Scientist: The target is a bacterial N(4)-acetylcytidine amidohydrolase: MSQSEITFFQRFEADILLGKKTITIRDESEKDYVPNSVVQVSTYEEGRWFCELKIQSVNAIKFSELSDFHATQENMTLSELKDIIQDIYPNIEKLYVISYEFIG

The starting antibody Fv, numbered sequentially along each chain, is: VH: EVQLVESGGGLVQPGGSLRLSCAASGFTFRRNFMNWVRQAPGKGLEWVGEIEPLVMGLTTHYAESVKGRFTISRDDSKNSLYLQMNSLKTEDTAVYYCARLETIKENGNMKMLGFDPWGQGTTVTVSS VL: DIVMTQTPLSLSVTPGQPASISCKSSQSLVDGFGNTQLNWVLQKPGQSPQRLIYEASSRASGVPDRFSGSGSGTDFTLKISRVEAEDVGVYYCMQSLELYTFGQGTKLEIK

A model of the two together, with the target as the first chain:
């Protein structure tokens, strides 16, 4: 079954609803989103549903290819982003950039 | 061993200021929600405020009784939590504890395991 | 704000006998994942608080199995099946659904 639900930290809710945050960076366990599918979105902290997103693409990227664009989407510096990703995913080399559009 | 140590308590006059510190060791400090809880002499526990980890935006939350007067901050490079207390009142007299909200990831979501550890506390006395 | 009400506020128990402490919340403590955000904390004389129970019924590591928590929604109970001298102290319930609120505390003494 393809994934039909996704969670975000609550800090990103406003930016997602405003269309300012249009990507998320995940590991291989969350790579199976289907382009053009609609997913239900909840906060990571409380499980509160807050919107639907339409998946646009899922593209592999190397950890070494993270850039200021990815860091800006996460509202942090590139150094902070790399540190946090290494904490969550020790020794990670391959990540997945999931692109999406807010639809309601 | 997982440990929290508060410092910076003391005697201060009403209207004064004081800064408390909490030094953390034995866990990845920057990934954790950190809290301040106080206990007035002979009274129960009262939550004071919380600061979120960087990944969640470093957002702070405060009890209504201290909002606008107290500021929580953290320095993840020093594994330290801080409480800046301004415009102190006699009712702020208490032992102040720092506490970690312990969390785990379960089925892709955060699960909260309550406050552990707690520090030993530092005493703040606000008196004329 | 969620109000937490404990009863009794004081309890005197003969060693080896059971004890029961009630905690009531002003609203449901069930979160969006279906978990109940109710915690029990013990403060022994002269010590810092320590965790006992999280999610209403889950014992923290190192807590003896004579402690049990139960309840859901708004009504919660902490039970000690056989009180021992080391169990003296003040027991607090705490909601963790919307920030944090403690109950008034229940002082447990040995008689």
């Amino acid at each position: 079954m393809s994934q039909s639900e996704i969670t975000f930290f609550q800090r990103f809710e406003a930016d997602i609803l405003l269309g300012k945050k249009t990507i998320t960076i995940r590991d291989e366990s969350e790579k199976d989103y289907v382009p053009n599918s609609v997913v239900q979105v909840s906060t990571y902290e409380e499980g509160r549903w807050f919107c639907e997103l339409k998946i646009q693409s899922v593209n592999a990227i190397k950890f070494s290819e993270l850039s200021d664009f990815h860091a800006t989407q996460e509202n942090m510096t590139l150094s902070e982003l790399k540190d946090i990703i290494q904490d969550i995913y020790p020794n990670i080399e391959k990540l997945y950039v999931i692109s999406y559009e807010f639809i309601g | 061993e997982v440990q929290l140590v508060e410092s910076g308590g003391g005697l201060v006059q009403p209207g004064g200021s004081l800064r408390l510190s909490c030094a953390a060791s034995g866990f990845t400090f920057r990934r954790n929600f950190m809290n301040w809880v106080r206990q007035a002499p002979g009274k129960g526990l009262e939550w004071v405020g919380e600061i979120e980890p960087l990944v969640m935006g470093l957002t702070t939350h405060y009890a209504e009784s201290v909002k606008g007067r107290f500021t929580i901050s953290r320095d993840d490079s020093k594994n330290s939590l801080y409480l800046q207390m301004n415009s102190l009142k006699t009712e702020d007299t208490a032992v102040y504890y720092c506490a970690r909200l312990e969390t785990i990831k379960e089925n892709g979501n955060m699960k909260m395991l309550g406050f552990d550890p707690w520090g030993q506390g530092t005493t703040v006395t606000v008196s004329s | 704000d969620i109000v937490m009400t404990q009863t009794p506020l004081s309890l005197s128990v003969t060693p080896g006998q059971p004890a029961s402490i009630s905690c009531k919340s002003s609203q449901s403590l069930v979160d969006g994942f279906g978990n109940t955000q109710l915690n029990w904390v013990l403060q022994k004389p002269g010590q810092s608080p320590q965790r006992l129970i999280y999610e209403a019924s889950s014992r923290a590591s190192g807590v003896p199995d004579r402690f049990s928590g139960s309840g859901s929604g708004t009504d919660f109970t902490l039970k000690i099946s056989r009180v021992e001298a080391e169990d003296v102290g003040v027991y607090y319930c705490m909601q963790s659904l919307e920030l944090y609120t403690f109950g008034q505390g229940t002082k447990l003494e040995i008689k």

Colleague: Every structure we discuss, and every gain, loss or tie, is a computational estimate rather than a measurement.

Scientist: The start has no reliable binding pose, so VH G108 has no contacts to assign. Does G to H at VH position 108 weaken or strengthen the grip?

Colleague: It greatly strengthens the predicted grip, and this variant becomes the baseline. The H108 backbone hydrogen-bonds to target T7, and the residue rests against target S29 and E30. Histidine probably helps by adding contact surface and making CDR-H3 less flexible.

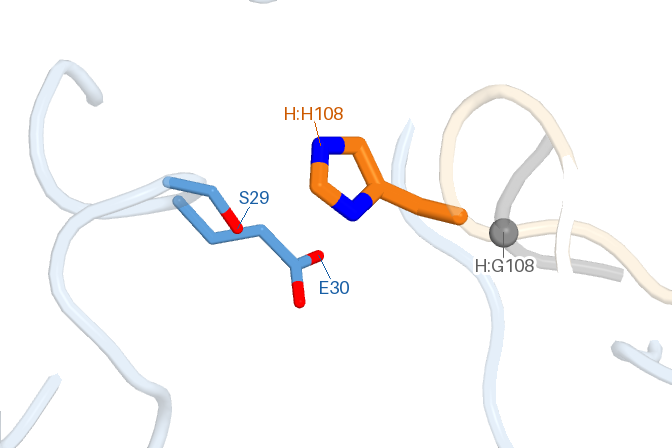
G to H at VH position 108 beside target S29 and E30, with the old residue gray, the new orange and the target's blue. In every panel, a dashed line is a polar contact in that particular model; the text follows the consensus of the predictions, so the two can differ.

Scientist: VH M110 lies against target Y44 and E45, with a backbone-to-backbone hydrogen bond to Y44. Is the variant with M to L at position 110 a stronger binder than the baseline?

Colleague: No, it is predicted to be weaker, so methionine stays. Leucine keeps the same contacts, while VH N109 gains a backbone hydrogen bond to target Y44 and VH H108 loses its packing against target S29. The branched side chain may shift the loop unfavorably.

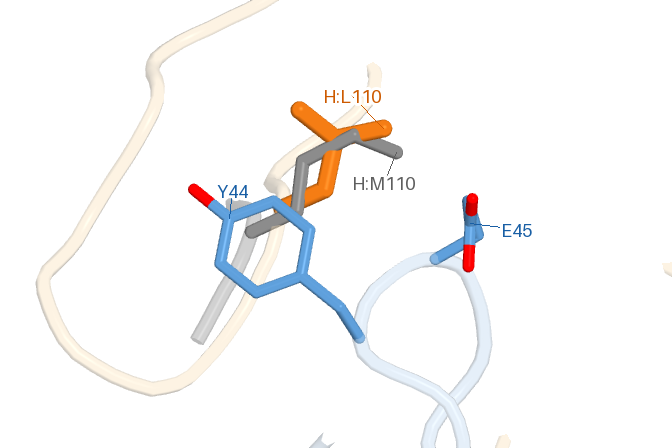
M to L at VH position 110, with target Y44 and E45.

Scientist: VH H108 meets target T7, S29 and E30, and VL F33 meets target T7, Y44, E46 and G47. What happens to binding with both H to G at VH position 108 and F to Y at VL position 33?

Colleague: Predicted binding deteriorates sharply, and neither substitution is kept. No dependable pose remains. Restoring the starting glycine could explain that alone, so the tyrosine cannot be judged separately.

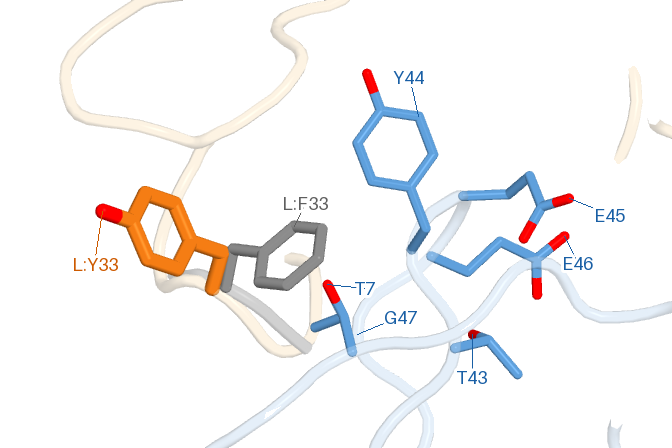
F to Y at VL position 33, overlaid on the earlier pose, with target T7, Y44, E46 and G47.

Scientist: With VH H108 still against target T7, S29 and E30, does H to Y at position 108 loosen or tighten the hold?

Colleague: It loosens the modelled hold, so histidine remains. Tyrosine keeps the backbone bond to target T7 and the E30 contact, and adds a hydrogen bond to target Q3, while VH R30 gains contact with target D87. However, it leaves target S29, and its larger ring may fit this spot less well.

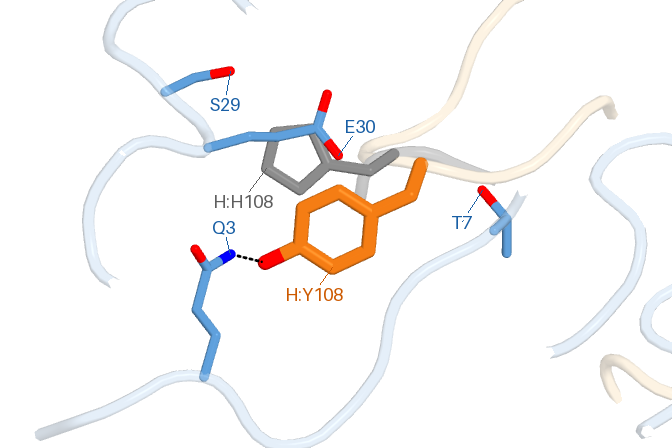
H to Y at VH position 108, with target Q3, T7, S29 and E30.

Scientist: VL G32, in CDR-L1, shares a backbone-to-backbone hydrogen bond with target E46. Does G to K at position 32 make a stronger binder than the baseline?

Colleague: No, a far weaker one by prediction, and glycine stays. The antibody can no longer be placed with confidence. Such a close approach of two backbones may require glycine's small size or its unusual backbone angles.

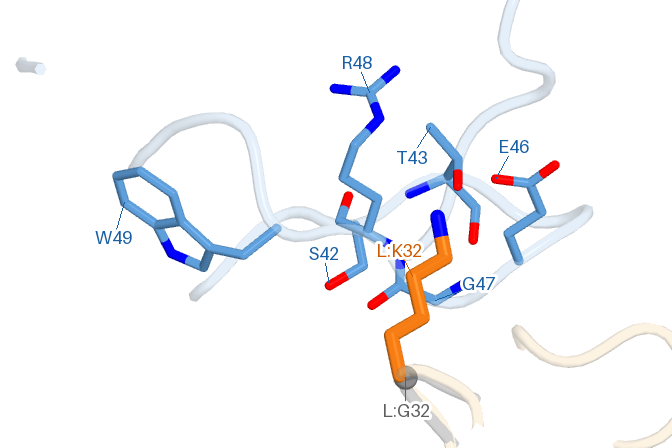
G to K at VL position 32, overlaid on the earlier pose, with target E46, G47 and R48.

Scientist: VH R31, in CDR-H1, forms a salt bridge with target D87 and hydrogen-bonds to its backbone. How does binding respond to R to A at position 31?

Colleague: It is expected to fall steeply, so arginine is retained. Alanine makes no lasting contact, and a new hydrogen bond from VH H108 to target E30 does not compensate. The likely problem is that alanine has neither the reach nor the polar group to hold target D87.

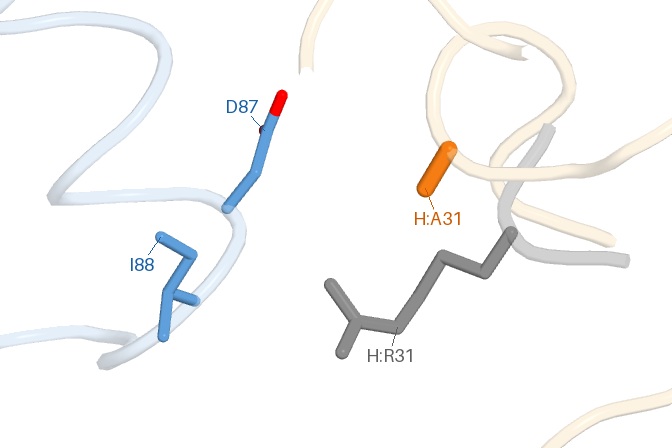
R to A at VH position 31, with target D87 and I88.

Scientist: VH V55, in CDR-H2, sits against target F9 and I88, and its backbone hydrogen-bonds to target R11. Does V to D at position 55 weaken or strengthen the grip?

Colleague: It weakens the computed grip severely, and valine stays. There is no trustworthy pose to inspect, but pressing a charged carboxylate against those hydrophobic side chains is probably costly.

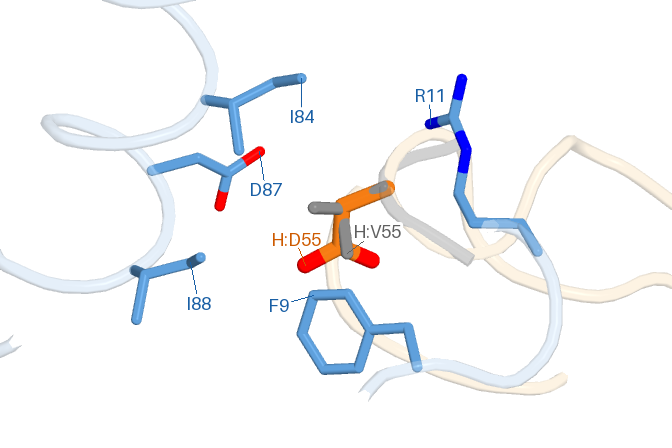
V to D at VH position 55, overlaid on the earlier pose, with target F9, R11 and I88.

Scientist: Take that same valine, touching target F9, I88 and R11. Is the variant with V to P at VH position 55 stronger than the baseline?

Colleague: No, it is predicted to be much weaker and is dropped. Again the pose is uncertain. Proline is nonpolar, but it restricts the backbone and lacks an amide hydrogen, so it may distort the stretch that bonds to target R11.

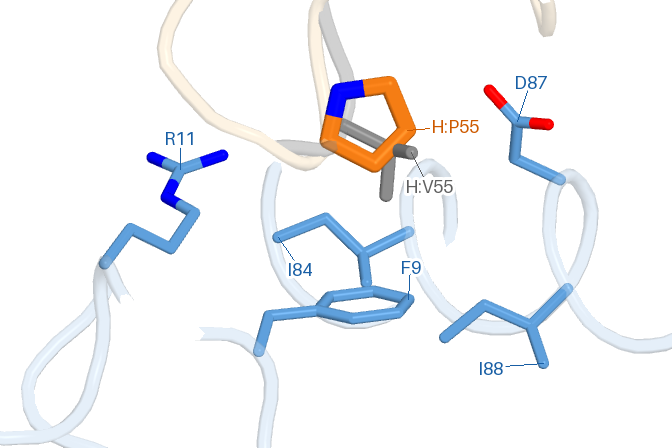
V to P at VH position 55, overlaid on the earlier pose, with target F9, R11 and I88.

Scientist: VL D31 only grazes target E46. What happens with D to N at position 31?

Colleague: Predicted binding improves, and N31 joins the baseline. Asparagine also just grazes target E46, so the contacts do not explain the gain. Removing a negative charge near that glutamate plausibly relieves repulsion.

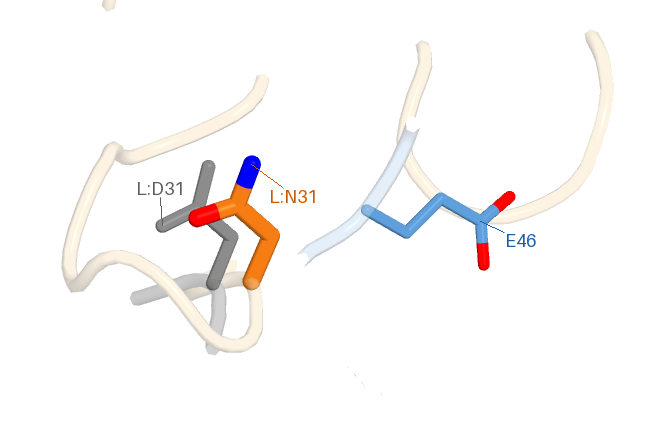
D to N at VL position 31, with target E46.

Scientist: VH L54, in CDR-H2, makes only glancing contact with target R11. Does L to R at position 54 loosen or tighten the hold?

Colleague: It tightens the modelled hold, and R54 is carried forward. Arginine merely brushes target R11 and D83. Its benefit may come from longer-range attraction to the target helix bearing the acidic D83 and D87.

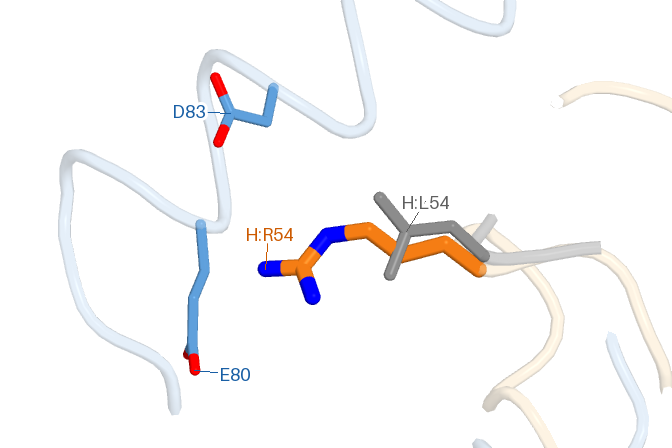
L to R at VH position 54, with target E80 and D83.

Scientist: VH V55 now contacts target F9, I84, D87 and I88, still with its backbone bond to R11. Does V to F at position 55 give a stronger binder than the baseline?

Colleague: No, the two are about equivalent in the predictions, so valine stays. Phenylalanine keeps all those contacts except I84, while VH R31 loses its salt bridge to target D87. The site seems to accept a larger hydrophobic group without rewarding it.

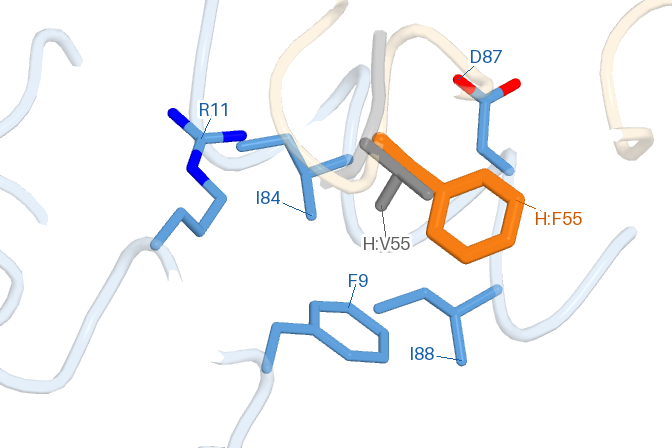
V to F at VH position 55, with target F9, R11, I84, D87 and I88.

Scientist: Returning to VL G32 and its backbone bond with target E46, what does G to Y at position 32 do to binding?

Colleague: Computed binding deteriorates greatly, and glycine is kept. Tyrosine lies against target E46, G47 and R48, but the backbone bond disappears and VL F33 loses contact with target T7. As with lysine, a large side chain appears to disrupt the loop's close fit.

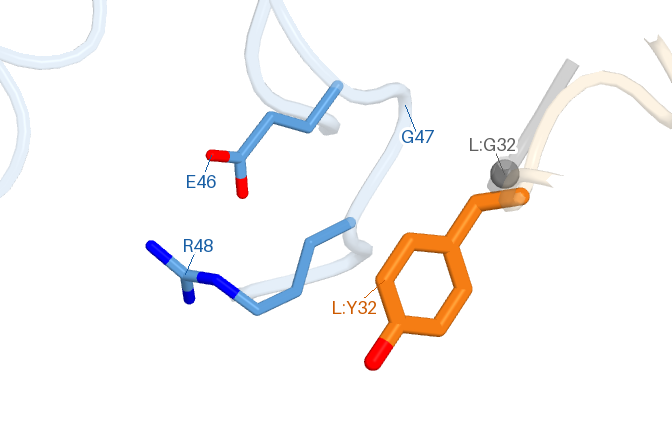
G to Y at VL position 32, with target E46, G47 and R48.

Scientist: VH V55 still meets target F9, R11, I84, D87 and I88. Does V to I at position 55 weaken or strengthen the grip?

Colleague: Neither, the predicted grip is essentially unchanged, and the baseline stands. Isoleucine retains target F9, D87 and the backbone bond to R11, but not I84 or I88. Together with phenylalanine, this suggests that the retained contacts matter more than the exact side-chain shape.

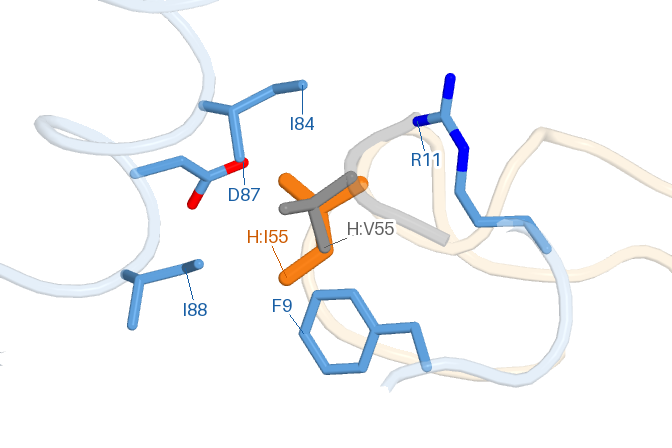
V to I at VH position 55, with target F9, R11, I84, D87 and I88.

Scientist: In CDR-H3, VH K105 leans on target Y44, and VH N109 skims target T7 and Y44. Is a variant with K to N at position 105 and N to K at position 109 stronger than the baseline?

Colleague: Yes, it is predicted to be stronger, and both substitutions are kept. N105 packs against target Y44 and adds a hydrogen bond to it, while K109 forms a salt bridge with target E5. Meanwhile, VH R31 loses its salt bridge to target D87, and VH H108 its packing against target S29. The new polar contacts probably outweigh those losses, though neither substitution can be credited alone.

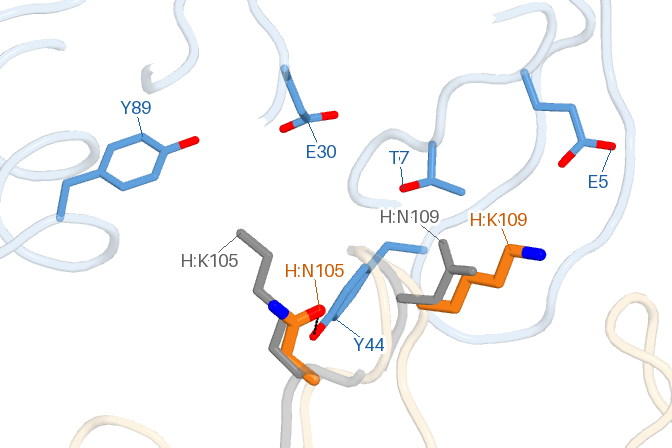
K to N at VH position 105 and N to K at VH position 109, with target E5, T7 and Y44.

Scientist: VH R54 now has just a faint contact with target R11. What happens to binding with R to Q at position 54?

Colleague: It is expected to deteriorate, so arginine stays. Glutamine has no persistent target contact, although VH R31 regains its salt bridge with target D87. Both leucine and glutamine trail arginine, which suggests that positive charge is what helps here.

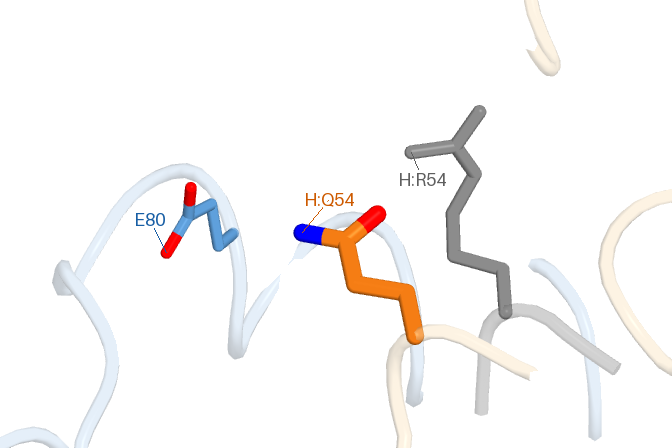
R to Q at VH position 54, with target E80.

Scientist: Which design comes out best overall?

Colleague: The one carrying VH R54, N105, H108 and K109 with VL N31. It has a confidently modelled interface and is predicted to bind far better than the start: VH: EVQLVESGGGLVQPGGSLRLSCAASGFTFRRNFMNWVRQAPGKGLEWVGEIEPRVMGLTTHYAESVKGRFTISRDDSKNSLYLQMNSLKTEDTAVYYCARLETINENHKMKMLGFDPWGQGTTVTVSS VL: DIVMTQTPLSLSVTPGQPASISCKSSQSLVNGFGNTQLNWVLQKPGQSPQRLIYEASSRASGVPDRFSGSGSGTDFTLKISRVEAEDVGVYYCMQSLELYTFGQGTKLEIK

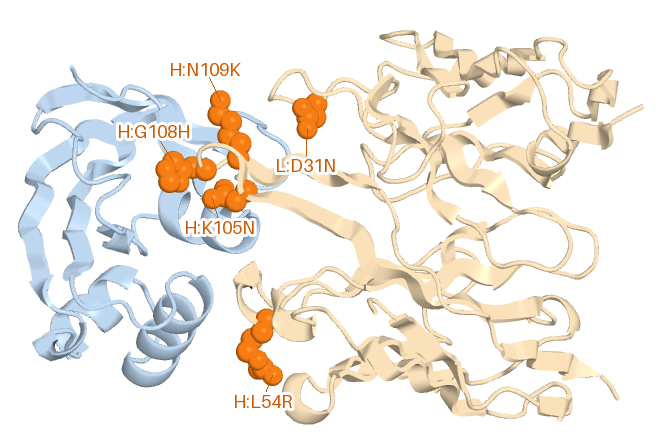
The final complex, with the target pale blue, the binder pale orange and side chains that differ from the start as orange spheres.

Scientist: What does this target want from a binder?

Colleague: The predictions favor surrounding target Y44 with hydrophobic side chains, namely VH M56, VH M110 and VL F33, plus a hydrogen-bonding partner at VH N105. Backbone bonds run from VH M110 to target Y44, VL G32 to target E46 and VH H108 to target T7. In the final design that histidine also hydrogen-bonds to target S29 and rests on E30. Against target F9, VH position 55 suits valine, isoleucine or phenylalanine about equally.

They also favor positive charge near the target's acidic residues. VH R30 forms a salt bridge with target D87, VH R31 holds that residue's backbone, VH K109 pairs with target E5, and VH R54 seems to help from the edge. Near target E46, neutral asparagine is preferred to aspartate at VL position 31.

Above all, the predictions argue against large side chains at VL position 32, aspartate or proline at VH position 55, alanine at VH position 31 and glycine at VH position 108. Tyrosine at VH position 108, leucine at VH position 110 and glutamine at VH position 54 carry smaller but clear predicted costs.